User: The target is a DUF1499 domain-containing protein from unclassified Endozoicomonas, possibly one domain of the whole.
Target sequence: MSCPDTPNCVSSQATGDQYIAPLVAPESTSKSNTPEIKQTLIDILSRWPRTEVTSNKNNIITAVISSRWMGFKDDLVLVVNNDESVDVRSSSRTGHYDFGVNRERVEELRGDLTR
Starting minibinder: ESYDSIMEKIMDDPEVKELVKLLKKEKYSPKELEEAFEKMEKIVKKLKKKYPNQKQIQALYKFDKFILSFRKKYKDKNIALNDLARKFDKN

This is the structural model for those sequences.
């Protein structure tokens, strides 16, 4: 999961300014297996406004988020690893600058996951 | 009056609806791109006049001027136009 060379993408597998830490399982569910963490992530995304989970196959979740007024689309990809870490990419479909929205989104998901 | 209330009124305006169609295109002719910037500038000036004390509208006006100067630094004018719109519709 790499990023194009634009500032409107963050990834746990990128370097430099595009880097963002992977998500981790919350401590209270540290003994949980991959399906429980995957379902938790899907439940969180289902509550987010203007967010559609587009694929939920194997250990990979994809979602599309639309902006409120004009409908700009961002893509979110989550890969649940065997160690229950979650690799993540959040990227905008158009433009060059995202004004931090993709990083903010991943951090909001991290917060929701740990409550 | 809240920003959300103002945005609801703005998005009902036919001129704004036409601008939004232009902002979302993947490719622009030079004429369409110039039309989009002209429409954006007219709308921003109208909003500043109508809501002179709304800080989000003042920020929009400042950002519009910044994006116009930013446009000269990029060869791809489509990116600059999308960036202007995205600043005020992040989420």
């Amino acid at each position: 999961m790499s990023c194009p060379d634009t500032p409107n993408c963050v990834s746990s597998q990128a370097t430099g300014d595009q880097y963002i830490a992977p998500l981790v399982a919350p401590e209270s569910t540290s003994k949980s297996n991959t399906p429980e963490i995957k379902q938790t992530l899907i439940d969180i995304l289902s509550r987010w406004p203007r967010t559609e989970v587009t694929s939920n196959k194997n250990n990979i979740i994809t979602a599309v988020i639309s902006s409120r007024w004009m409908g700009f689309k961002d893509d979110l990809v989550l890969v649940v690893n065997n160690d229950e870490s979650v690799d993540v990419r959040s990227s905008s479909r158009t433009g060059h600058y995202d004004f931090g929205v993709n990083r903010e989104r991943v951090e909001e998901l991290r917060g929701d996951l740990t409550r | 009056e809240s920003y959300d209330s103002i945005m609801e009124k703005i998005m009902d305006d036919p001129e704004v609806k036409e601008l939004v169609k232009l902002l979302k295109k993947e490719k622009y002719s030079p004429k369409e791109l110039e039309e989009a910037f002209e429409k954006m500038e007219k709308i921003v000036k109208k909003l500043k006049k109508k809501y002179p004390n709304q800080k989000q509208i003042q920020a929009l006006y400042k950002f519009d001027k910044f994006i116009l100067s930013f446009r000269k630094k990029y060869k791809d004018k489509n990116i600059a136009l999308n960036d202007l719109a995205r600043k005020f519709d992040k989420n």
Everything here, structures and binding outcomes alike, is computed by a model; nothing has been measured. Take K24Y first, in helix 2 of the binder. Would this variant bind the target weaker than the parent sequence, the best design so far, or stronger?

Advisor: Weaker, most likely, and by a large predicted margin. In the parent sequence, K24 uses its side chain to hydrogen-bond the backbone of the target's M70. With Y24 the model finds no placement it trusts, so any new contacts are unknown. A plausible reason is that tyrosine lacks lysine's positively charged, flexible end. The parent sequence keeps K24.

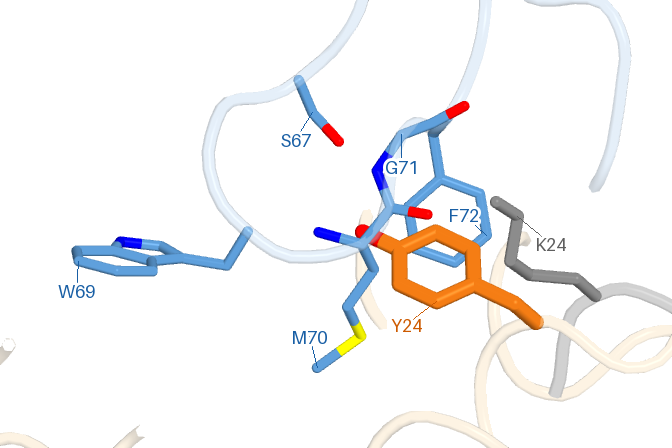
K24Y laid onto the parent pose, with the old side chain gray, the new one orange, and target residues S67, W69, M70, G71 and F72 blue. Dashes in these pictures mark polar contacts in a single prediction; the text counts only contacts that most of the models share.

User: In what direction, if any, would E8D+E26Q move binding? E8 is in helix 1 and E26 in a loop.

Advisor: Upward, plainly, by the model's prediction. D8 still rests against the target's W69, as E8 did. The clearer change is at 26: E26 has no steady target contact, while Q26 packs against T94 and hydrogen-bonds the backbone of G95. Binder residue D4 also gains contact with R68. The neutral amide probably suits this spot, but the two mutations came together, so neither can claim the gain. Both carry forward.

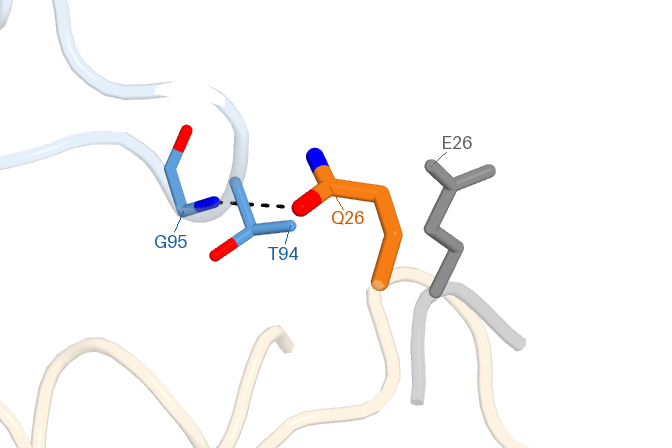
E26Q, with the old binder laid onto the new pose, beside target residues T94 and G95.

User: On that new parent sequence, does the R86E+K87L variant become less sticky toward the target? Both residues are in helix 6.

Advisor: Yes, far less sticky, as modelled. R86 is a busy residue: it packs on the target's F72 and F99, pairs with the negative charge of D74 and hydrogen-bonds S92, despite sitting near the like-charged R105. K87 lies against F99. The variant has no dependable predicted pose. Reversing the charge at 86 would set E86 against D74, a likely problem, though K87L may contribute. Neither mutation is kept.

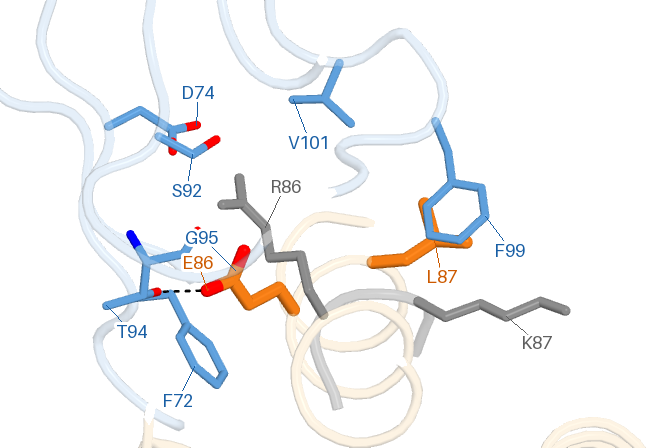
R86E and K87L, with target residues F72, D74, S92, T94, G95, F99 and V101.

User: Could you give me your verdict on Q26E+R86K+F88N: a help, a hindrance, or neither?

Advisor: A hindrance, and a severe one in the predictions. Q26 would give up the neutral side chain that reaches T94 and G95, and R86 its contacts with F72, F99, D74 and S92. F88, in helix 6, only grazes W69. The model offers no reliable interface for the variant. K86 keeps the positive charge but is not an arginine, with fewer groups for hydrogen bonding; that may matter, though three mutations share the blame. The parent sequence stands.

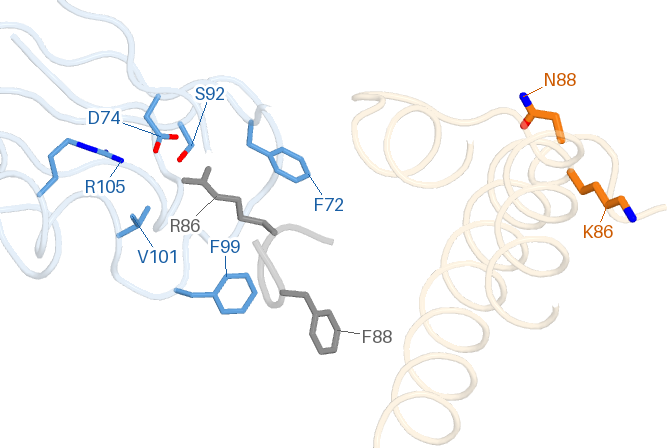
R86K and F88N laid onto the parent pose, with target residues F72, D74, S92, F99, V101 and R105.

User: What's N82D+D89E likely to do to binding?

Advisor: Likely diminish it, with a large predicted loss. N82, in helix 6, hydrogen-bonds T94 and the backbone of G95. D89, in the loop after that helix, hydrogen-bonds S67 and the backbones of R68, W69 and M70. No trustworthy pose comes back for the variant. D89E preserves the charge but lengthens the side chain, which may not fit such a densely bonded site; N82D adds a negative charge. Their effects can't be separated, and both are dropped.

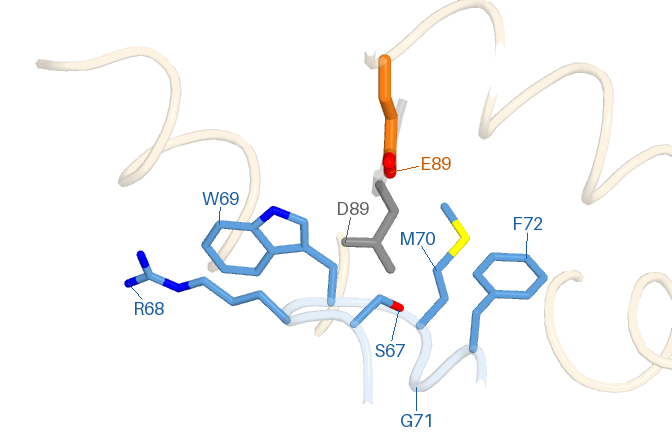
D89E laid onto the parent pose, with target residues S67, R68, W69, M70, G71 and F72.

User: Would M7A+A85F+R86K compromise the binder's hold on the target?

Advisor: Yes, very likely, with a large predicted drop. M7 in helix 1 packs on W69, and A85 in helix 6 is a small residue against M70 and F72. The variant shrinks the first, enlarges the second and replaces R86, and the model cannot place the result with confidence. Crowding by F85 is one possible reason, but nothing here isolates it. The parent sequence is unchanged.

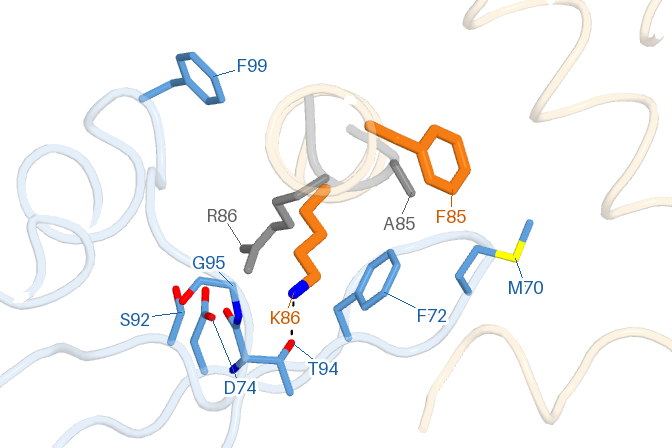
R86K and A85F, with target residues M70, F72, D74, S92, T94, G95 and F99.

User: Would the M7I+N82S+A85Y variant bind weaker than the parent sequence, or stronger?

Advisor: Weaker, most likely, and again by a lot in the predictions. Position 7 stays hydrophobic, S82 is polar but shorter than asparagine, and Y85 puts a large ring where alanine touched M70 and F72. The predicted pose is too uncertain to read contacts from. S82 may fall short of T94 and G95, but the combination leaves the cause open. None of the three carries forward.

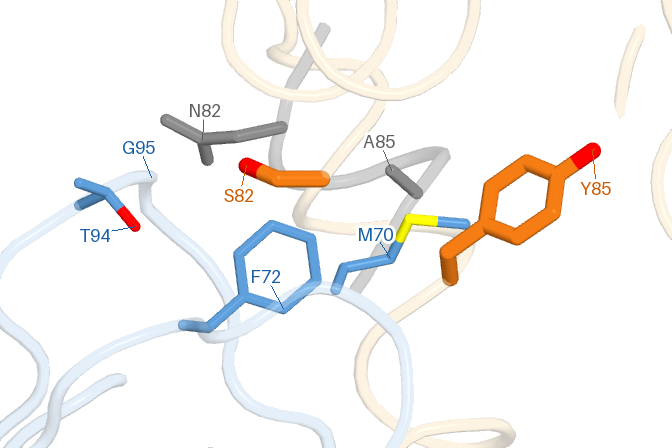
N82S and A85Y, with target residues M70, F72, T94 and G95.

User: In what direction would M7I+R86I move binding?

Advisor: Downward, steeply, in the model's estimate. I86 is hydrophobic, so it could still face F72 and F99, but it can neither pair with D74's charge nor hydrogen-bond S92. That loss is the likelier culprit, although M7I is also present and no confident structure settles the matter. R86 stays, as does M7.

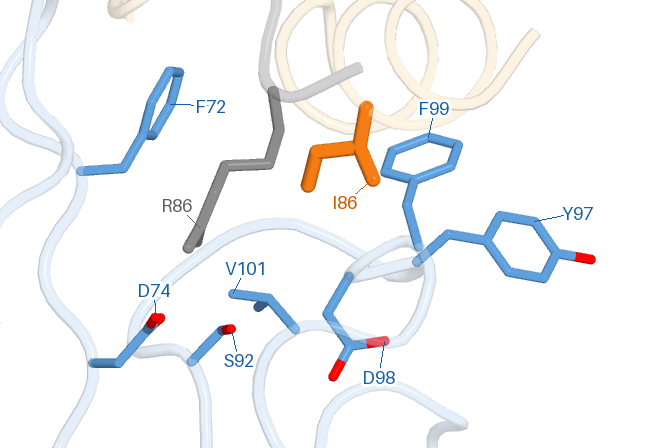
R86I laid onto the parent pose, with target residues F72, D74, S92, Y97, D98, F99 and V101.

User: Does the N82K+D83Y variant become less sticky toward the target? D83 is the next residue along helix 6.

Advisor: Yes, plainly less sticky by prediction, though this time the pose is readable. D83 had packed on G95, H96 and Y97 and hydrogen-bonded the backbones of H96 and Y97; Y83 touches only F99. K82 loses N82's bonds to T94 and G95 and merely brushes F99. The binder shifts: D4 leaves R68 and W69, and K24 loses its bond to M70's backbone, while M7, L23 and R86 pick up minor contacts. The lost polar contacts probably outweigh those gains. Neither mutation is kept.

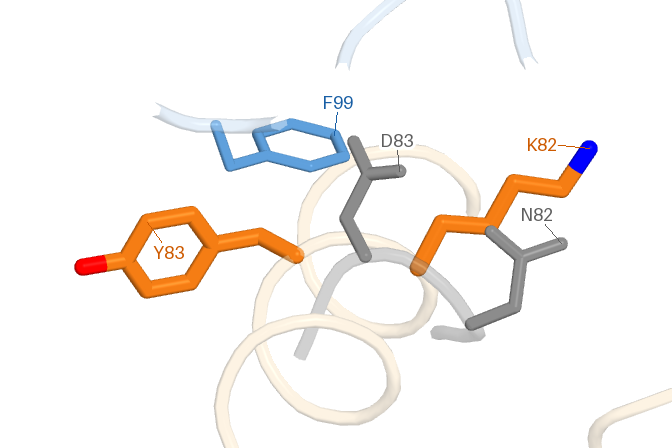
D83Y and N82K, with the old binder laid onto the new pose, beside target residue F99.

User: Your verdict on D83E+K87M+K90F: a help, a hindrance, or neither?

Advisor: A hindrance, a plain one as predicted. E83 keeps the hydrogen bonds to the backbones of H96 and Y97, and M87 still packs on F99. K90, in the loop after helix 6, changes more: the lysine bonded F99's backbone and paired with the target's E104, whereas F90 hardly meets V101. Elsewhere D4 loses R68 and W69, and K24 loses M70, despite new contacts from L23 and Q26. Losing K90's charge may be part of it, but the mutations are not separated. The parent sequence holds.

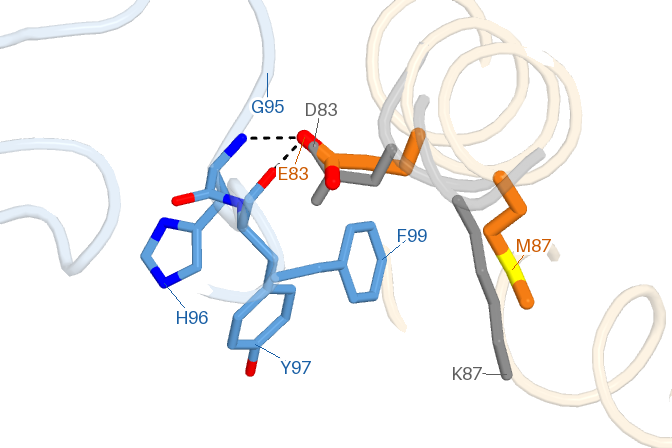
D83E and K87M, with target residues G95, H96, Y97 and F99.

User: What's L23I+Q26E+D89Y likely to do?

Advisor: Likely diminish binding, with a large predicted fall. L23 in helix 2 has only a light touch on F72, so L23I puts little at stake. Q26E brings back the acid in place of the amide that bonds G95, and D89Y swaps a small, charged residue for a bulky ring among S67, R68, W69 and M70. The model gives no firm pose. The change at 89 looks costly, but that is inference from a triple variant. All three are set aside.

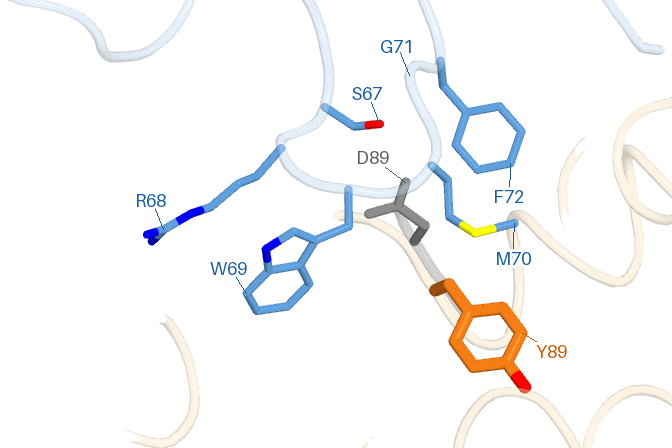
D89Y, with target residues S67, R68, W69, M70, G71 and F72.

User: Would M11W+V20F+D83N compromise the hold? M11 is in helix 1, V20 in helix 2.

Advisor: Yes, a plain loss is predicted. The two larger aromatics change little: W11 still packs on W69 and M70, and F20 on M70. N83 keeps only Y97, losing the bonds to the backbones of H96 and Y97. N82 also lets go of T94, and A85 of M70. Extra ring area seems not to compensate, though which mutation does the harm is unresolved. The parent sequence remains.

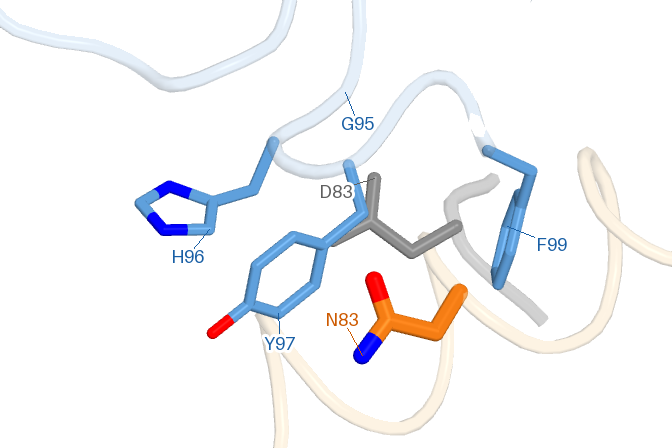
D83N, with target residues G95, H96, Y97 and F99.

User: Would the Q26M+D83V+K87S variant bind weaker or stronger?

Advisor: Stronger, most likely, by a plain predicted margin. V83 gives up D83's hydrogen bonds but packs on H96, Y97 and F99, where a compact hydrophobic side chain probably suits the aromatic rings. S87 still touches F99. M26 keeps T94 but loses the bond to G95, and L23 gains M70. N82 loses T94 and A85 loses M70, as in the previous variant, so those losses need not be decisive. Credit belongs to the trio, and all three carry forward.

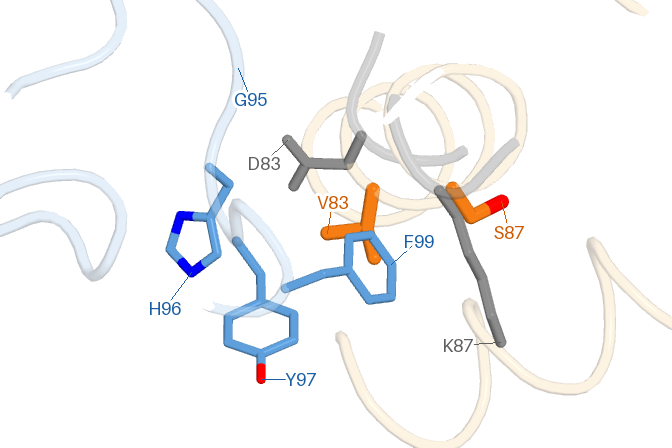
D83V and K87S, with target residues G95, H96, Y97 and F99.

User: From there, in what direction would S87N alone move binding?

Advisor: Downward, by a wide predicted margin. S87 packs on F99, and N87 leaves the model without a confident pose. The contacts don't explain so large a drop: asparagine is bigger than serine, but the still longer K87 was tolerated in earlier parent sequences. Being a single mutation, it does pin the loss on position 87 in this background. S87 stays.

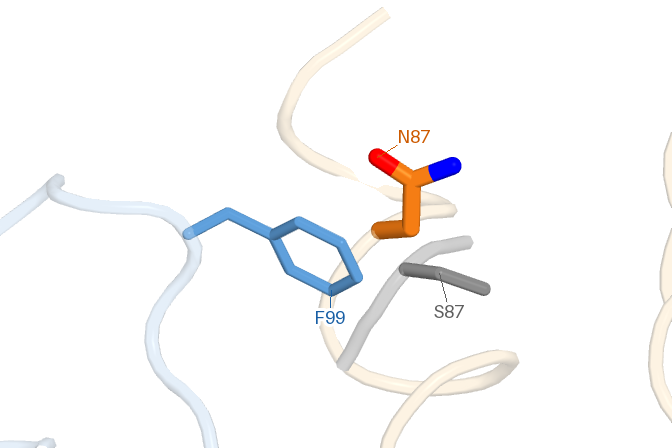
S87N, with target residue F99.

User: And M26Q alone: does the binder become less sticky?

Advisor: No, plainly stickier, according to the model. M26 only packs on T94. Q26 packs on T94 and G95 and regains the hydrogen bond to G95's backbone, something methionine's side chain is poorly suited to make. D8 also gains a hydrogen bond to W69, and K24 one to the backbone of G71. Here the benefit belongs to position 26 itself. Q26 joins V83 and S87 in the parent sequence.

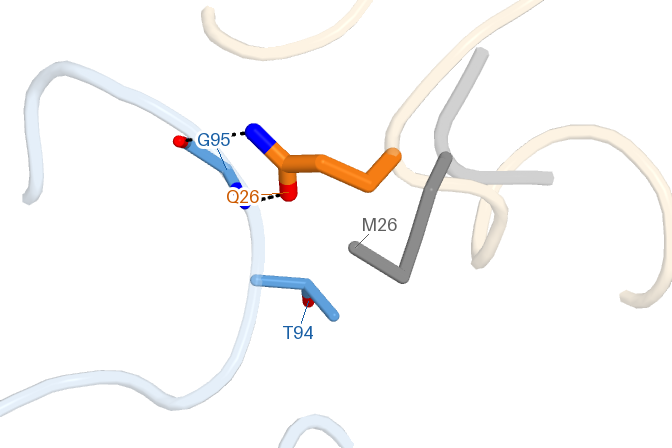
M26Q, with target residues T94 and G95.

User: Your verdict on K24Y+A85G+S87N: a help, a hindrance, or neither?

Advisor: A hindrance, with a large predicted loss. K24 now bonds the backbones of both M70 and G71 and packs on M70 and F72, so tyrosine has more to replace. A85 barely meets M70 and F72, making A85G a small change in contact. No reliable pose emerges. K24Y and S87N each did badly alone in earlier backgrounds, so either could suffice. The parent sequence is kept.

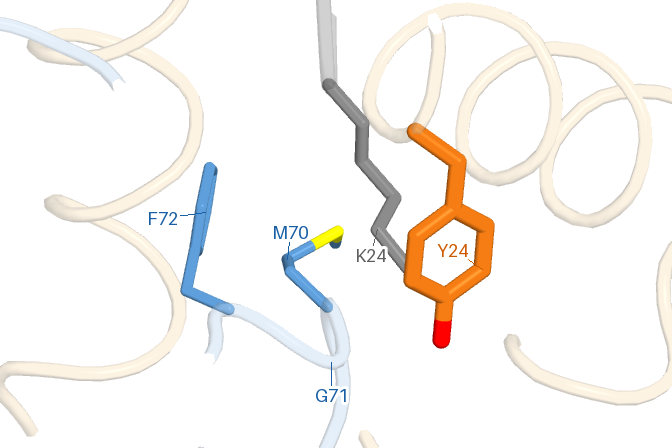
K24Y, with target residues M70, G71 and F72.

User: What's K24Y+V83D+S87N likely to do?

Advisor: Likely diminish binding, again by a large predicted amount, but with contacts to inspect. Y24 packs on F72 without K24's bonds to M70 and G71. D83 recovers the bonds to the backbones of H96 and Y97, and N87 still packs on F99. Y3 and D4 leave W69, and Q26 leaves T94, while K73, Y74 and I79 gain contacts. The restored bonds at 83 evidently don't rescue the variant; losing K24's bonds may weigh more. None of these mutations is adopted.

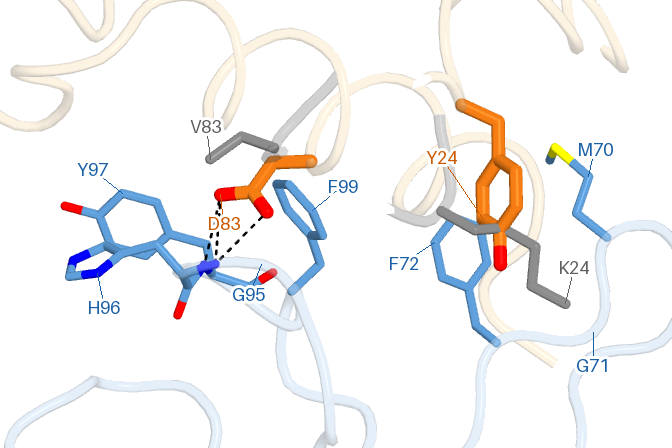
V83D and K24Y, with target residues M70, G71, F72, G95, H96, Y97 and F99.

User: Which sequence ends up best, and what does this target want from a binder?

Advisor: The best is the parent sequence set by M26Q, predicted to bind far better than the start. It differs by E8D, E26Q, D83V and K87S.
Final design: ESYDSIMDKIMDDPEVKELVKLLKKQKYSPKELEEAFEKMEKIVKKLKKKYPNQKQIQALYKFDKFILSFRKKYKDKNIALNVLARSFDKN

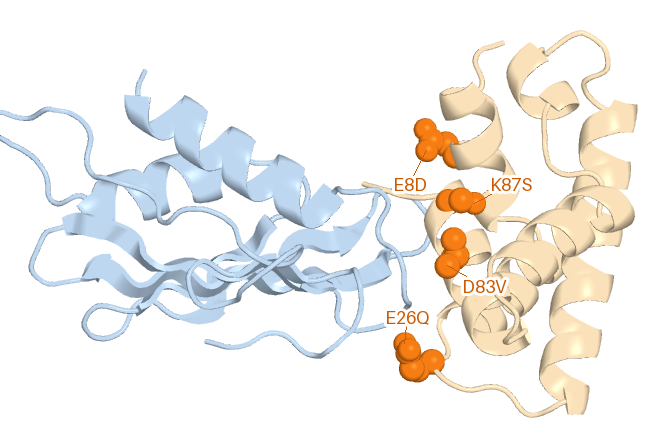
The whole final complex, target pale blue and binder pale orange, with the side chains that differ from the start as orange spheres.

The predictions favor a mix of greasy contact and precise polar bonding. Y3, M7 and M11 pack on W69, V20 and L23 on M70; enlarging 11 and 20 brought no visible new contact. At 24 they favor a lysine that reaches the backbones of M70 and G71, not tyrosine. At 26 they favor a neutral amide for G95, with glutamine beating methionine directly and glutamate appearing only in losing combinations.

Along helix 6, R86 serves F72, F99, D74 and S92 together; glutamate, lysine and isoleucine all fared badly there, always alongside other mutations. Position 83 seems to like a compact hydrophobic near H96, Y97 and F99, though valine was never tested alone. Serine suits 87 and asparagine does not, for reasons the contacts leave unclear. A small residue at 85 and a short acid at 89, bonding S67 through M70, look worth keeping, but those tests were also mixed. Above all, avoid trading side chains that bond the target's backbone for bulk, unless new packing clearly repays the loss.